# Learning What a Homeobox Domain Wants from a Nanobody

The target is a homeobox domain-containing protein from Fungi incertae sedis.

Target sequence: RPKRKRITPDQLHILTELFQQTDTPNHDLREKIAKKLNMTNREVQVWFQNRRAKVNRLRLQQQQQQQ

Starting nanobody, with residues numbered sequentially along the chain: QVQLAESGGGLVQPGGSLRLSCSASGGDFRRFLMGWYRQAPGKQRELVASIYSLTRPVTNYADSVKGRFTISRDNVEKRVYLEMNNLKPEDTAVYYCNALGGYDEYWGQGTQVTVSS

Predicted structure:
């Protein structure tokens, strides 16, 4: 299979919906997600790490604006 | 407490078609990442197709079935379907319905598909 550099729009959609259910999947859950999405466990792990960081930044910005 | 039940398996000649159905009960069906897996004797269980359709449907297929198999789901009736066309002897396996919701994973009992002359 070709080397993947980017998450596809379909993969992004699913991952975003799954993030609403859990934001820190363990190794076993990441493996199950990866299989169904045709991704590696590492790719799933990195995506969740980056998404958590983004959500935290947005939360802090929103709190600052509501003062 | 999700229960999955498959049906629609059977014996079919090469080039034939079958439609598998999976009924789900319990849980929040709309949030499950649903899939069909298969296992031939002496082989590892492998993903055939998956579908997630909370807001819009997204599907994924194993390379070996692309263009021949179609997964779909009905969130109202809590069913998942696998339409299998142009069946080959290599498709012979027990087919399992699978649901993944958070950390919970559920399996059906399986339905046998046999493709033989």
């Amino acid at each position: 299979r070709p080397k993947r550099k980017r998450i596809t729009p379909d993969q992004l959609h699913i991952l975003t919906e799954l993030f609403q259910q859990t934001d820190t999947p363990n190794h076993d859950l990441r493996e199950k997600i990866a299989k169904k999405l045709n991704m590696t466990n590492r790719e799933v792990q990195v995506w969740f790490q980056n998404r958590r960081a983004k959500v935290n930044r947005l939360r802090l910005q929103q709190q600052q604006q509501q003062q | 407490q999700v229960q999955l039940a498959e049906s629609g398996g059977g014996l079919v000649q090469p080039g034939g078609s079958l439609r598998l159905s999976c009924s789900a009960s319990g849980g929040d069906f709309r949030r499950f990442l649903m899939g069909w897996y298969r296992q031939a004797p002496g082989k590892q269980r492998e993903l055939v197709a998956s579908i997630y359709s909370l807001t819009r449907p997204v599907t994924n297929y194993a390379d070996s079935v692309k263009g021949r198999f179609t997964i779909s789901r009905d969130n109202v009736e809590k069913r998942v379907y696998l339409e299998m066309n142009n069946l080959k002897p290599e498709d012979t396996a027990v087919y399992y319905c699978n649901a993944l919701g958070g950390y919970d994973e559920y399996w059906g009992q399986g339905t046998q598909v046999t493709v033989s002359s």

Every structure and every effect on binding described here comes from a structure prediction model's own judgement of the interface; nothing was measured in a laboratory.

## L54F and T55F

What happens if two neighbours in the nanobody's CDR2, Leu54 and Thr55, both become phenylalanine in the starting design? The pair of swaps is predicted to impair binding, so the starting design remains the best design so far. The model cannot place either version on the target with any confidence, which means there are no dependable contacts to compare. The chemistry does change, since a greasy side chain and a small polar one both give way to large aromatic rings, but the contacts do not explain the result.

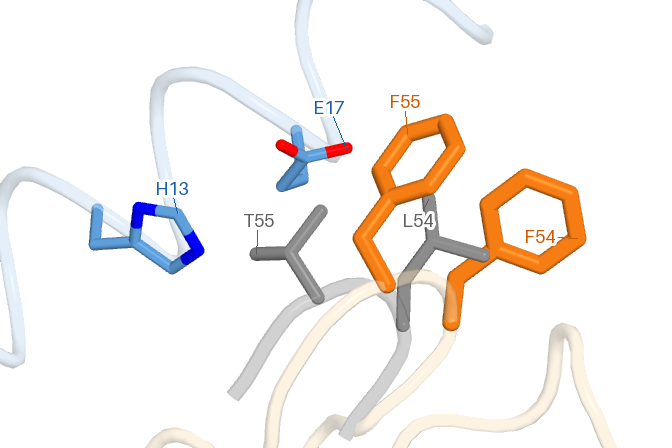
Close-up of L54F and T55F, with the old side chains in gray, the new ones in orange and the target's His13 and Glu17 in blue. Each close-up shows one of several predicted models, with close polar atoms joined by dashes; a bond that most other predictions lack is treated as absent in the text.

## R56L and Y103F

Suppose instead that the starting design loses a positive charge in CDR2 and a hydroxyl group in CDR3, through R56L and Y103F. Does it gain or lose? By the score this design is inferior, and it is set aside. Once more neither version has a trustworthy placement, so the loss cannot be traced to a contact. Nor can it be assigned to one swap, because Arg56 and Tyr103 change together.

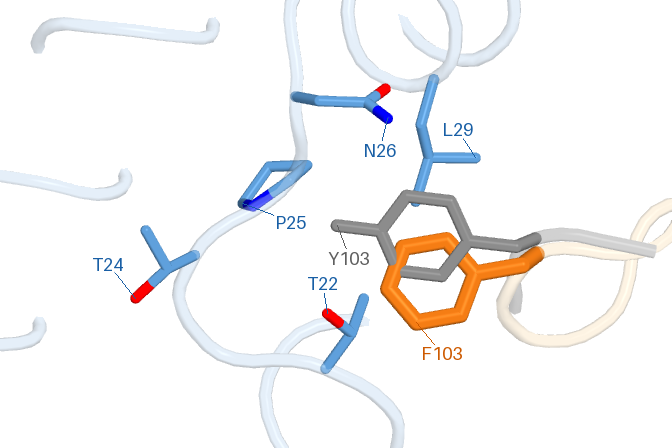
Close-up of Y103F, with the target's Thr22, Thr24, Pro25, Asn26 and Leu29.

## L33F

Leu33 sits in CDR1. What does exchanging this greasy side chain for an aromatic one do to the starting design? The swap is predicted to be beneficial, and the new design is carried forward as the best design so far. The model now settles on a placement, in which the binder's Phe33 lies against the target's Ile14, Leu18, Lys36 and Leu37. A likely reason is that a greasy ring suits this largely greasy patch, although the starting design offers no reliable contacts for comparison.

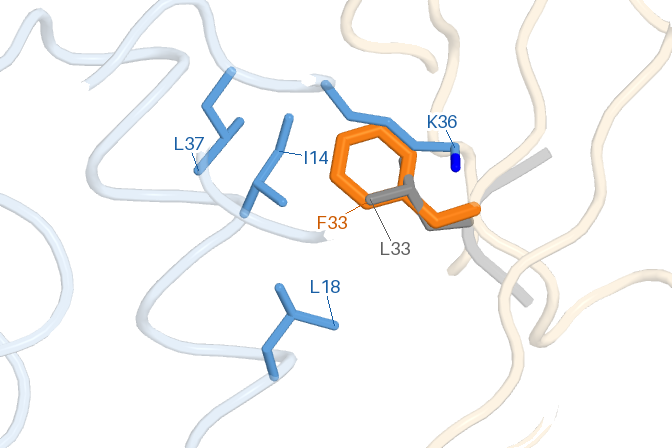
Close-up of L33F, with the target's Ile14, Leu18, Lys36 and Leu37.

## L54M and Y103G

With Phe33 in place, what if Leu54 in CDR2 becomes methionine while Tyr103 in CDR3 is cut back to glycine? This design is predicted to bind more weakly, so Phe33 stays with its original partners. Beforehand, Leu54 only grazes the target's Glu17, whereas Tyr103 rests against Asn26 and Leu29 of the target and its side chain hydrogen-bonds to the backbone of Thr24 and Asn26. Afterwards neither position is placed reliably. Glycine has no side chain to replace those tyrosine contacts, which may matter here, but the pairing leaves the share of each swap unknown.

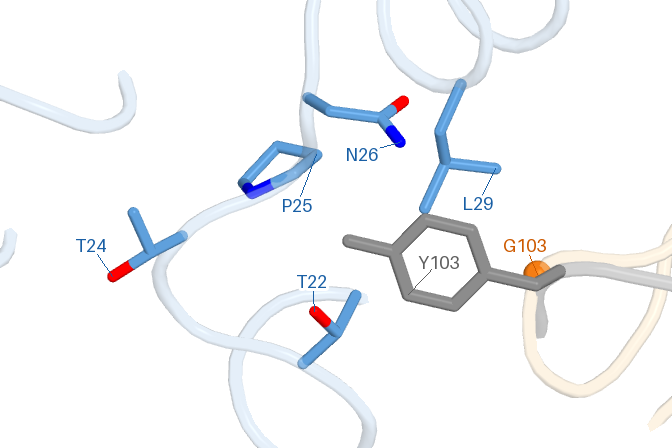
Close-up of Y103G, with the target's Thr22, Thr24, Pro25, Asn26 and Leu29.

## N98F and Y103F

Can two CDR3 positions, Asn98 and Tyr103, both take phenylalanine in the best design so far? The combination is predicted to be strongly damaging, and it is dropped. In the parent, Asn98 hydrogen-bonds to the target's Lys36, and the side chain of Tyr103 hydrogen-bonds to the backbone of the target's Thr24 and Asn26. The model finds no dependable placement for the new design. Phenylalanine's side chain cannot form hydrogen bonds of this kind, so lost polar contacts are a reasonable suspicion, though the two positions cannot be separated.

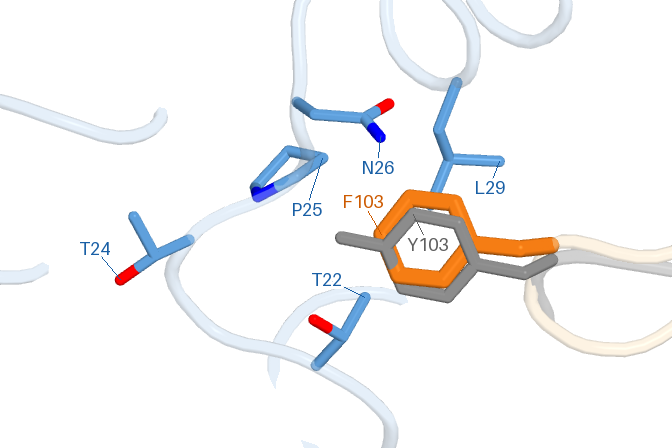
Close-up of Y103F laid onto the earlier design's pose, with the target's Thr22, Thr24, Pro25, Asn26 and Leu29.

## G102M and E105Q

What if CDR3 gains a long side chain at Gly102 and gives up a negative charge at Glu105? Binding is predicted to suffer, and the best design so far does not change. In that design Gly102 makes only slight contact with the target's Gln21 and Leu29, while Glu105 forms a salt bridge with the target's Lys32. Both contacts become uncertain in the new design. Glutamine is uncharged and cannot keep a salt bridge, which offers one plausible reason, but G102M may contribute as well.

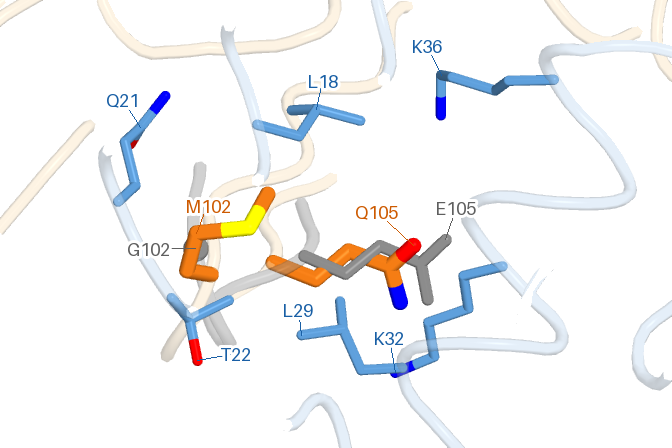
Close-up of G102M and E105Q, with the target's Leu18, Gln21, Thr22, Leu29, Lys32 and Lys36.

## F33W

If an aromatic ring can sit at position 33 in CDR1, how does the larger ring of tryptophan compare? The score places it below phenylalanine, and Phe33 is retained. Trp33 keeps the contacts with the target's Ile14, Leu18, Lys36 and Leu37 and adds Ile33. Elsewhere, the binder's Tyr52 gains a hydrogen bond to the target's Glu17 and Leu100 comes to rest on Lys36, while Val58 leaves His13. On paper that is more contact rather than less, so the contacts do not account for the drop.

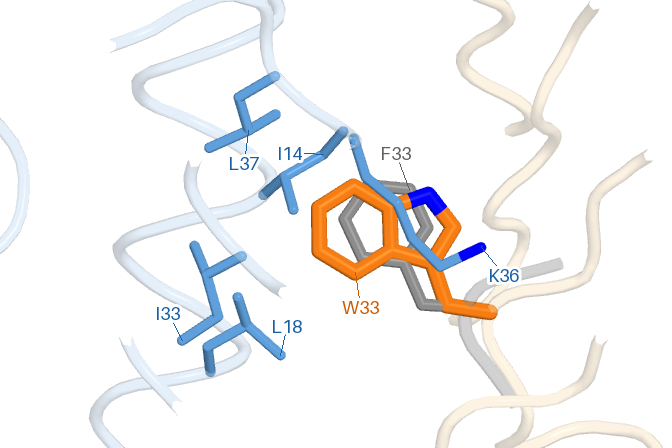
Close-up of F33W, with the target's Ile14, Leu18, Ile33, Lys36 and Leu37.

## L100F

Leu100 lies in CDR3. Would a bulkier, aromatic side chain serve better there? The prediction says it is deleterious, and Leu100 is kept. Leucine touches the target's Leu29, Lys32 and Ile33; phenylalanine touches all of these and Lys36 too. The cost appears at neighbouring positions, where the binder's Leu47 and Ser50 no longer rest on Lys36 and Ser50 loses its side-chain hydrogen bond to that lysine's backbone. The larger ring may be crowding out these neighbours.

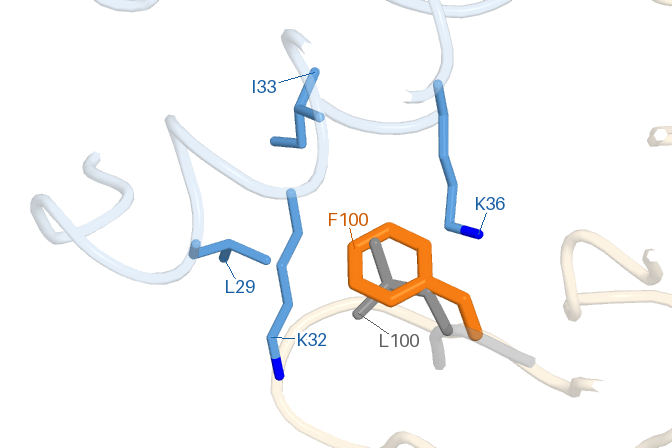
Close-up of L100F, with the target's Leu29, Lys32, Ile33 and Lys36.

## L100A

And if the same CDR3 residue shrinks to alanine? This swap is predicted to weaken binding severely, leaving the best design so far as it was. Leu100's contacts with the target's Leu29, Lys32 and Ile33 have no dependable counterpart in the new model. Alanine's side chain is a single methyl group, probably too small to take over what leucine does here.

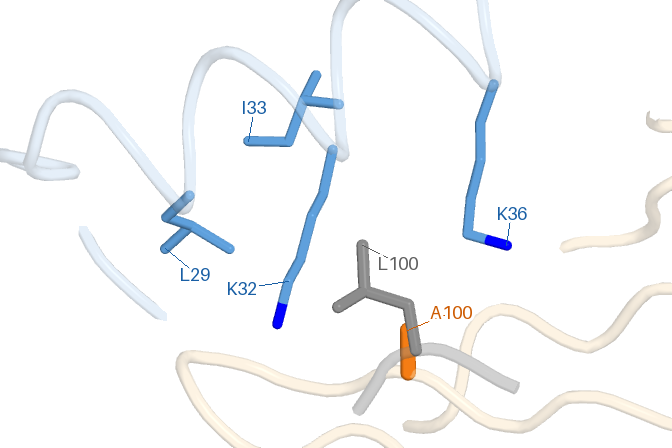
Close-up of L100A, with the target's Leu29, Lys32, Ile33 and Lys36.

## T55S

Thr55 in CDR2 can be trimmed by one methyl group to give serine. Does that matter? The swap is predicted to be neutral, so it is not adopted. Threonine hydrogen-bonds to the target's His13 and Glu17, and serine does the same. Both side chains carry a hydroxyl group, and that shared feature is probably why the exchange is tolerated.

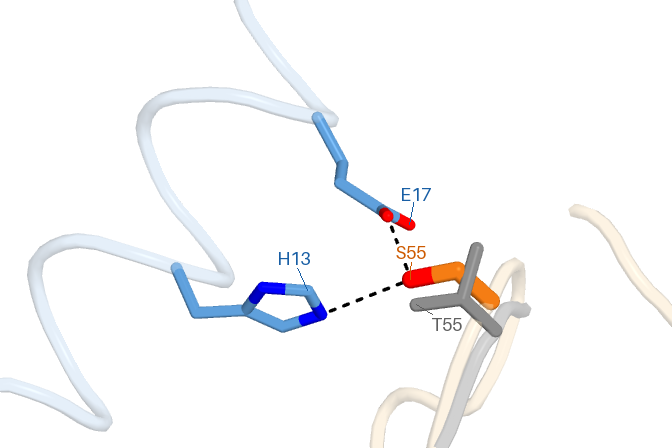
Close-up of T55S, with the target's His13 and Glu17.

## G35E and T55L

What if Thr55 becomes leucine, while Gly35 in CDR1 acquires a negatively charged side chain? Together these swaps are predicted to be highly deleterious, and neither is kept. In the parent, Gly35 brushes the target's Lys36 and Thr55 hydrogen-bonds to the target's His13 and Glu17. The new design has no reliable placement. Leucine's side chain cannot hydrogen-bond, which may be part of the problem, yet the new glutamate could be just as responsible.

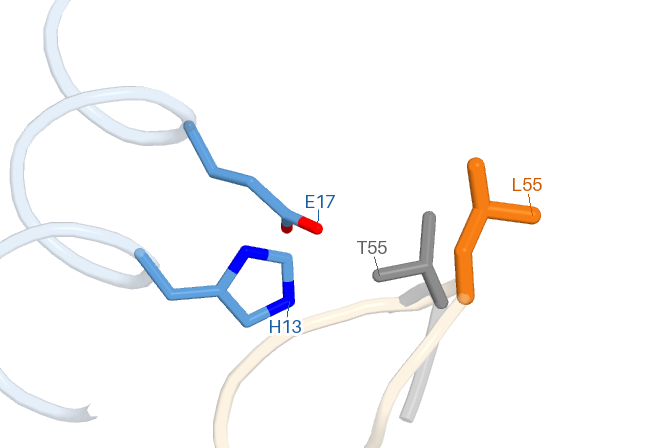
Close-up of T55L, with the target's His13 and Glu17.

## S50Y

Ser50, in CDR2, is small and polar. Can the position use a much larger side chain that still carries a hydroxyl? Tyrosine is predicted to be inferior here, and serine stays. Both side chains touch the target's Lys36 and hydrogen-bond to its backbone, and Tyr50 also reaches Ile14. Leu100 gains contact with Lys36 as well, but the binder's Phe33 leaves the target's Leu37 and its Leu47 leaves Lys36. Tyrosine's size may disturb these neighbours more than its own new contact repays.

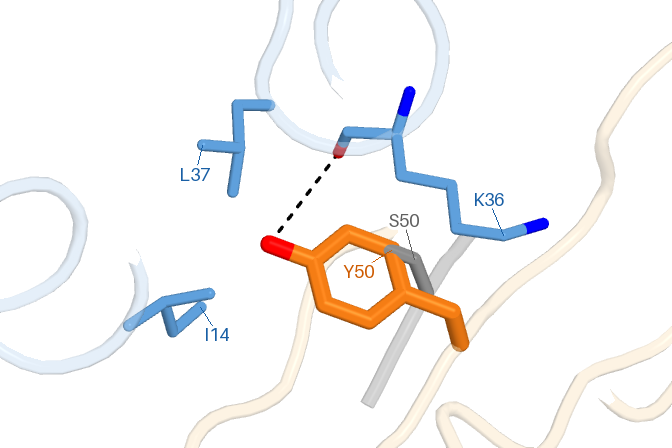
Close-up of S50Y, with the target's Ile14, Lys36 and Leu37.

## L54E

How does CDR2 respond when greasy Leu54 becomes a negatively charged glutamate? The design is predicted to bind more weakly and goes no further. Either side chain has only marginal contact with the target's Glu17. Around it, the binder's Thr55 loses its hydrogen bond to Glu17, and Arg56 no longer lies against the target's His13. Placing one negative charge close to another is unfavorable, and that is a likely contributor.

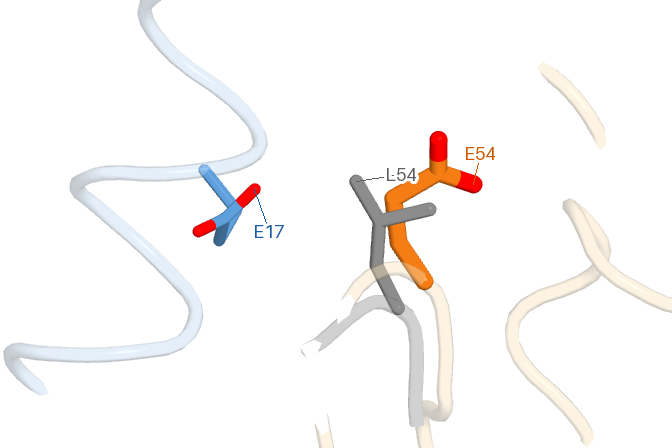
Close-up of L54E, with the target's Glu17.

## F33W and Y103S

What if tryptophan returns at position 33, this time with serine replacing Tyr103 in CDR3? The pair is predicted to impair binding, and the best design so far still stands. Phe33's contacts with the target's Ile14, Leu18, Lys36 and Leu37 become uncertain, as do those of Tyr103 with Thr24, Asn26 and Leu29. F33W is already unfavorable by itself, so this result does not reveal how much Y103S adds. Serine is, however, too small to replace tyrosine's ring.

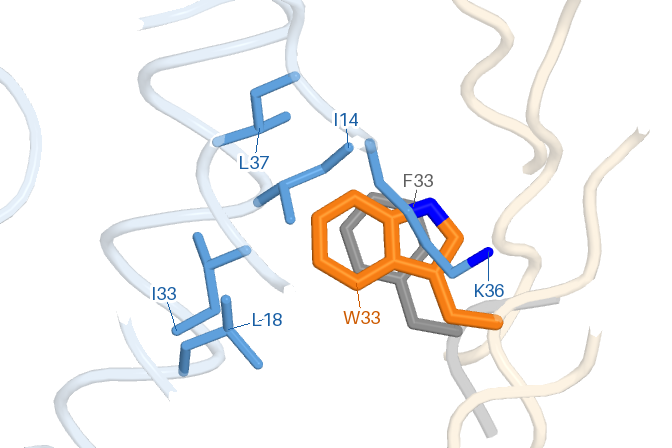
Close-up of F33W, with the target's Ile14, Leu18, Ile33, Lys36 and Leu37.

## G101R

Gly101 in CDR3 has no side chain. What does a long, positively charged one do there? Arginine is predicted to be advantageous, and this design becomes the best design so far. Gly101 has no lasting contact with the target, and Arg101 merely skims Gln21. Nearby, the backbone of the binder's Gly102 gains a hydrogen bond to Gln21, whereas Tyr103 loses its bond to the backbone of Thr24. Such modest changes explain the gain only in part.

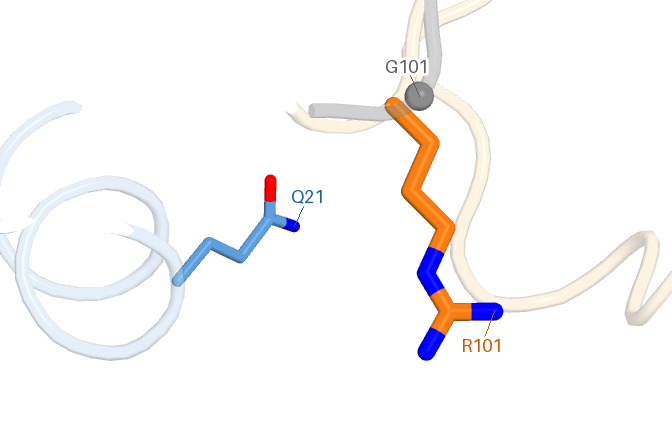
Close-up of G101R, with the target's Gln21.

## F33I and L100D

Now two greasy positions change at once: Phe33 in CDR1 becomes isoleucine, and Leu100 in CDR3 becomes aspartate. Can the design bear it? The pair is predicted to improve binding, and both swaps are carried forward with Arg101. The binder shifts on the target. Ile33 touches Ile14 and Lys36, giving up Phe33's contacts with Leu18 and Leu37. Leu100 had rested on Leu29 and Lys32; Asp100 contacts Lys32 and forms salt bridges with Lys32 and Lys36.

Elsewhere, the binder's Arg31 gains a salt bridge with Glu17, Leu47 reaches Lys35, and Tyr52 moves from Glu17 to Asp10. Ser50 loses its hydrogen bond to the backbone of Lys36, and Thr55 loses its bond to His13. Opposite charges meeting at the lysines probably help, but this design alone cannot divide the credit.

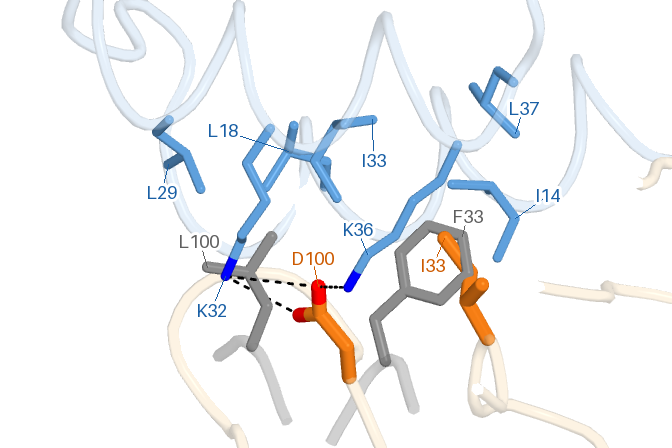
Close-up of F33I and L100D, with the target's Ile14, Leu18, Leu29, Lys32, Ile33, Lys36 and Leu37.

## P57V and N98E

If one acidic residue can face the target's lysines, what about another at Asn98 in CDR3, combined with valine for Pro57 in CDR2? The result is predicted to be far inferior, and the design is rejected. Pro57 has no lasting contact with the target, while Asn98 hydrogen-bonds to Lys36. Neither new side chain is placed with confidence. Glutamate's charge is opposite to lysine's, so charge alone gives no reason for the failure, and the contacts do not say which swap causes it.

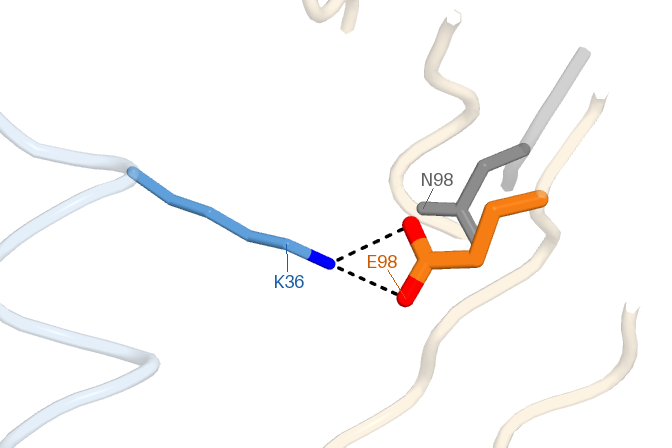
Close-up of N98E, with the target's Lys36.

## D100L

What if Asp100 goes back to leucine while Ile33 and Arg101 remain? The reversal is predicted to be severely damaging, so aspartate stays. Leu100 touches the target's Lys36 but cannot form the salt bridges that Asp100 makes with Lys32 and Lys36. Ser50 regains its hydrogen bond to the backbone of Lys36, and Val58 reaches Asp10 and Ile14. Against that, Ile33 leaves Ile14, and Tyr52 loses its contact with Asp10 and its hydrogen bond to His13. The lost charge pairing is the likeliest reason, and here a single swap isolates the value of aspartate beside Ile33.

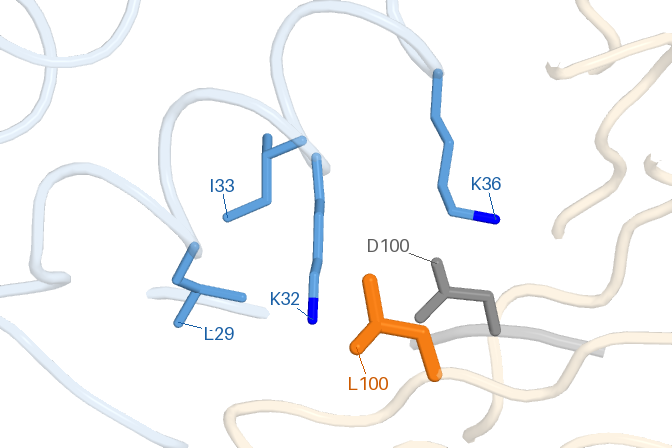
Close-up of D100L, with the target's Leu29, Lys32, Ile33 and Lys36.

## P57V

Does valine at Pro57 in CDR2 matter when nothing else changes? By itself it is predicted to be strongly deleterious, and proline is kept. Pro57 has no lasting contact with the target, and the model cannot place the valine version reliably, so contacts do not explain the loss. Proline is more rigid than valine, and a change in the loop's shape is one possibility.

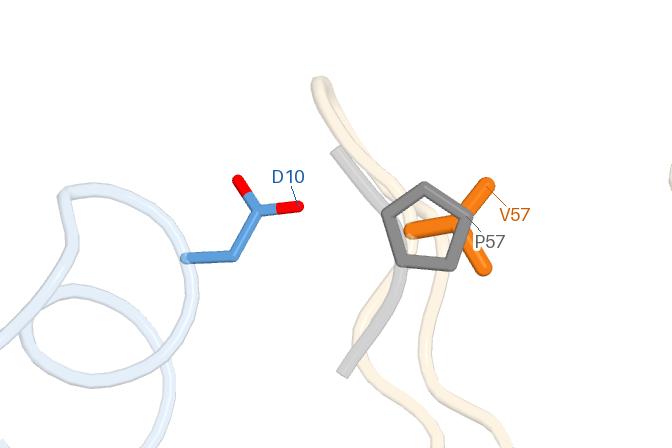
Close-up of P57V, with the target's Asp10.

## The best design overall

The best design overall carries L33I, L100D and G101R relative to the start. It is predicted to bind far more tightly than the starting design, with moderate confidence in its modelled interface.

Final nanobody sequence: QVQLAESGGGLVQPGGSLRLSCSASGGDFRRFIMGWYRQAPGKQRELVASIYSLTRPVTNYADSVKGRFTISRDNVEKRVYLEMNNLKPEDTAVYYCNADRGYDEYWGQGTQVTVSS

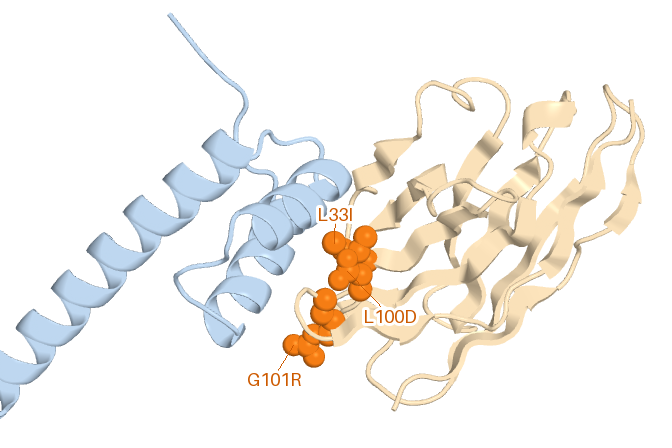
The whole final complex, with the target in pale blue, the binder in pale orange, and the side chains that differ from the start as orange spheres.

## What this target wants from a binder

The predictions favor a binder that matches charge with charge around a small greasy center. The target's Lys32 and Lys36 call for acidic or polar partners in CDR3. Asp100 is the best-supported choice, since returning it to leucine alone is costly; before the binder shifted, leucine was preferred there to phenylalanine or alanine. Glu105 pairs with Lys32 and Asn98 with Lys36, but their replacements were tried only alongside other swaps.

The target's Glu17 favors positive charge. In the final model both Arg31 and Arg101 form salt bridges with it, and arginine at 101 is favored over glycine. A glutamate at position 54, near Glu17, is best avoided.

Position 33 wants a greasy side chain of moderate size against Ile14 and Lys36. Phenylalanine is favored over leucine and tryptophan, while isoleucine's own merit is unresolved because it arrived with L100D.

In CDR2, the predictions favor small Ser50 over tyrosine, a hydroxyl at 55 from either threonine or serine, and an unchanged Pro57, even though that proline makes no lasting contact. Tyr103 rests on the target's Gln21, Thr22 and Leu29; phenylalanine, glycine and serine all appear in weaker designs there, always with a second swap, so keeping tyrosine is sensible but not proven.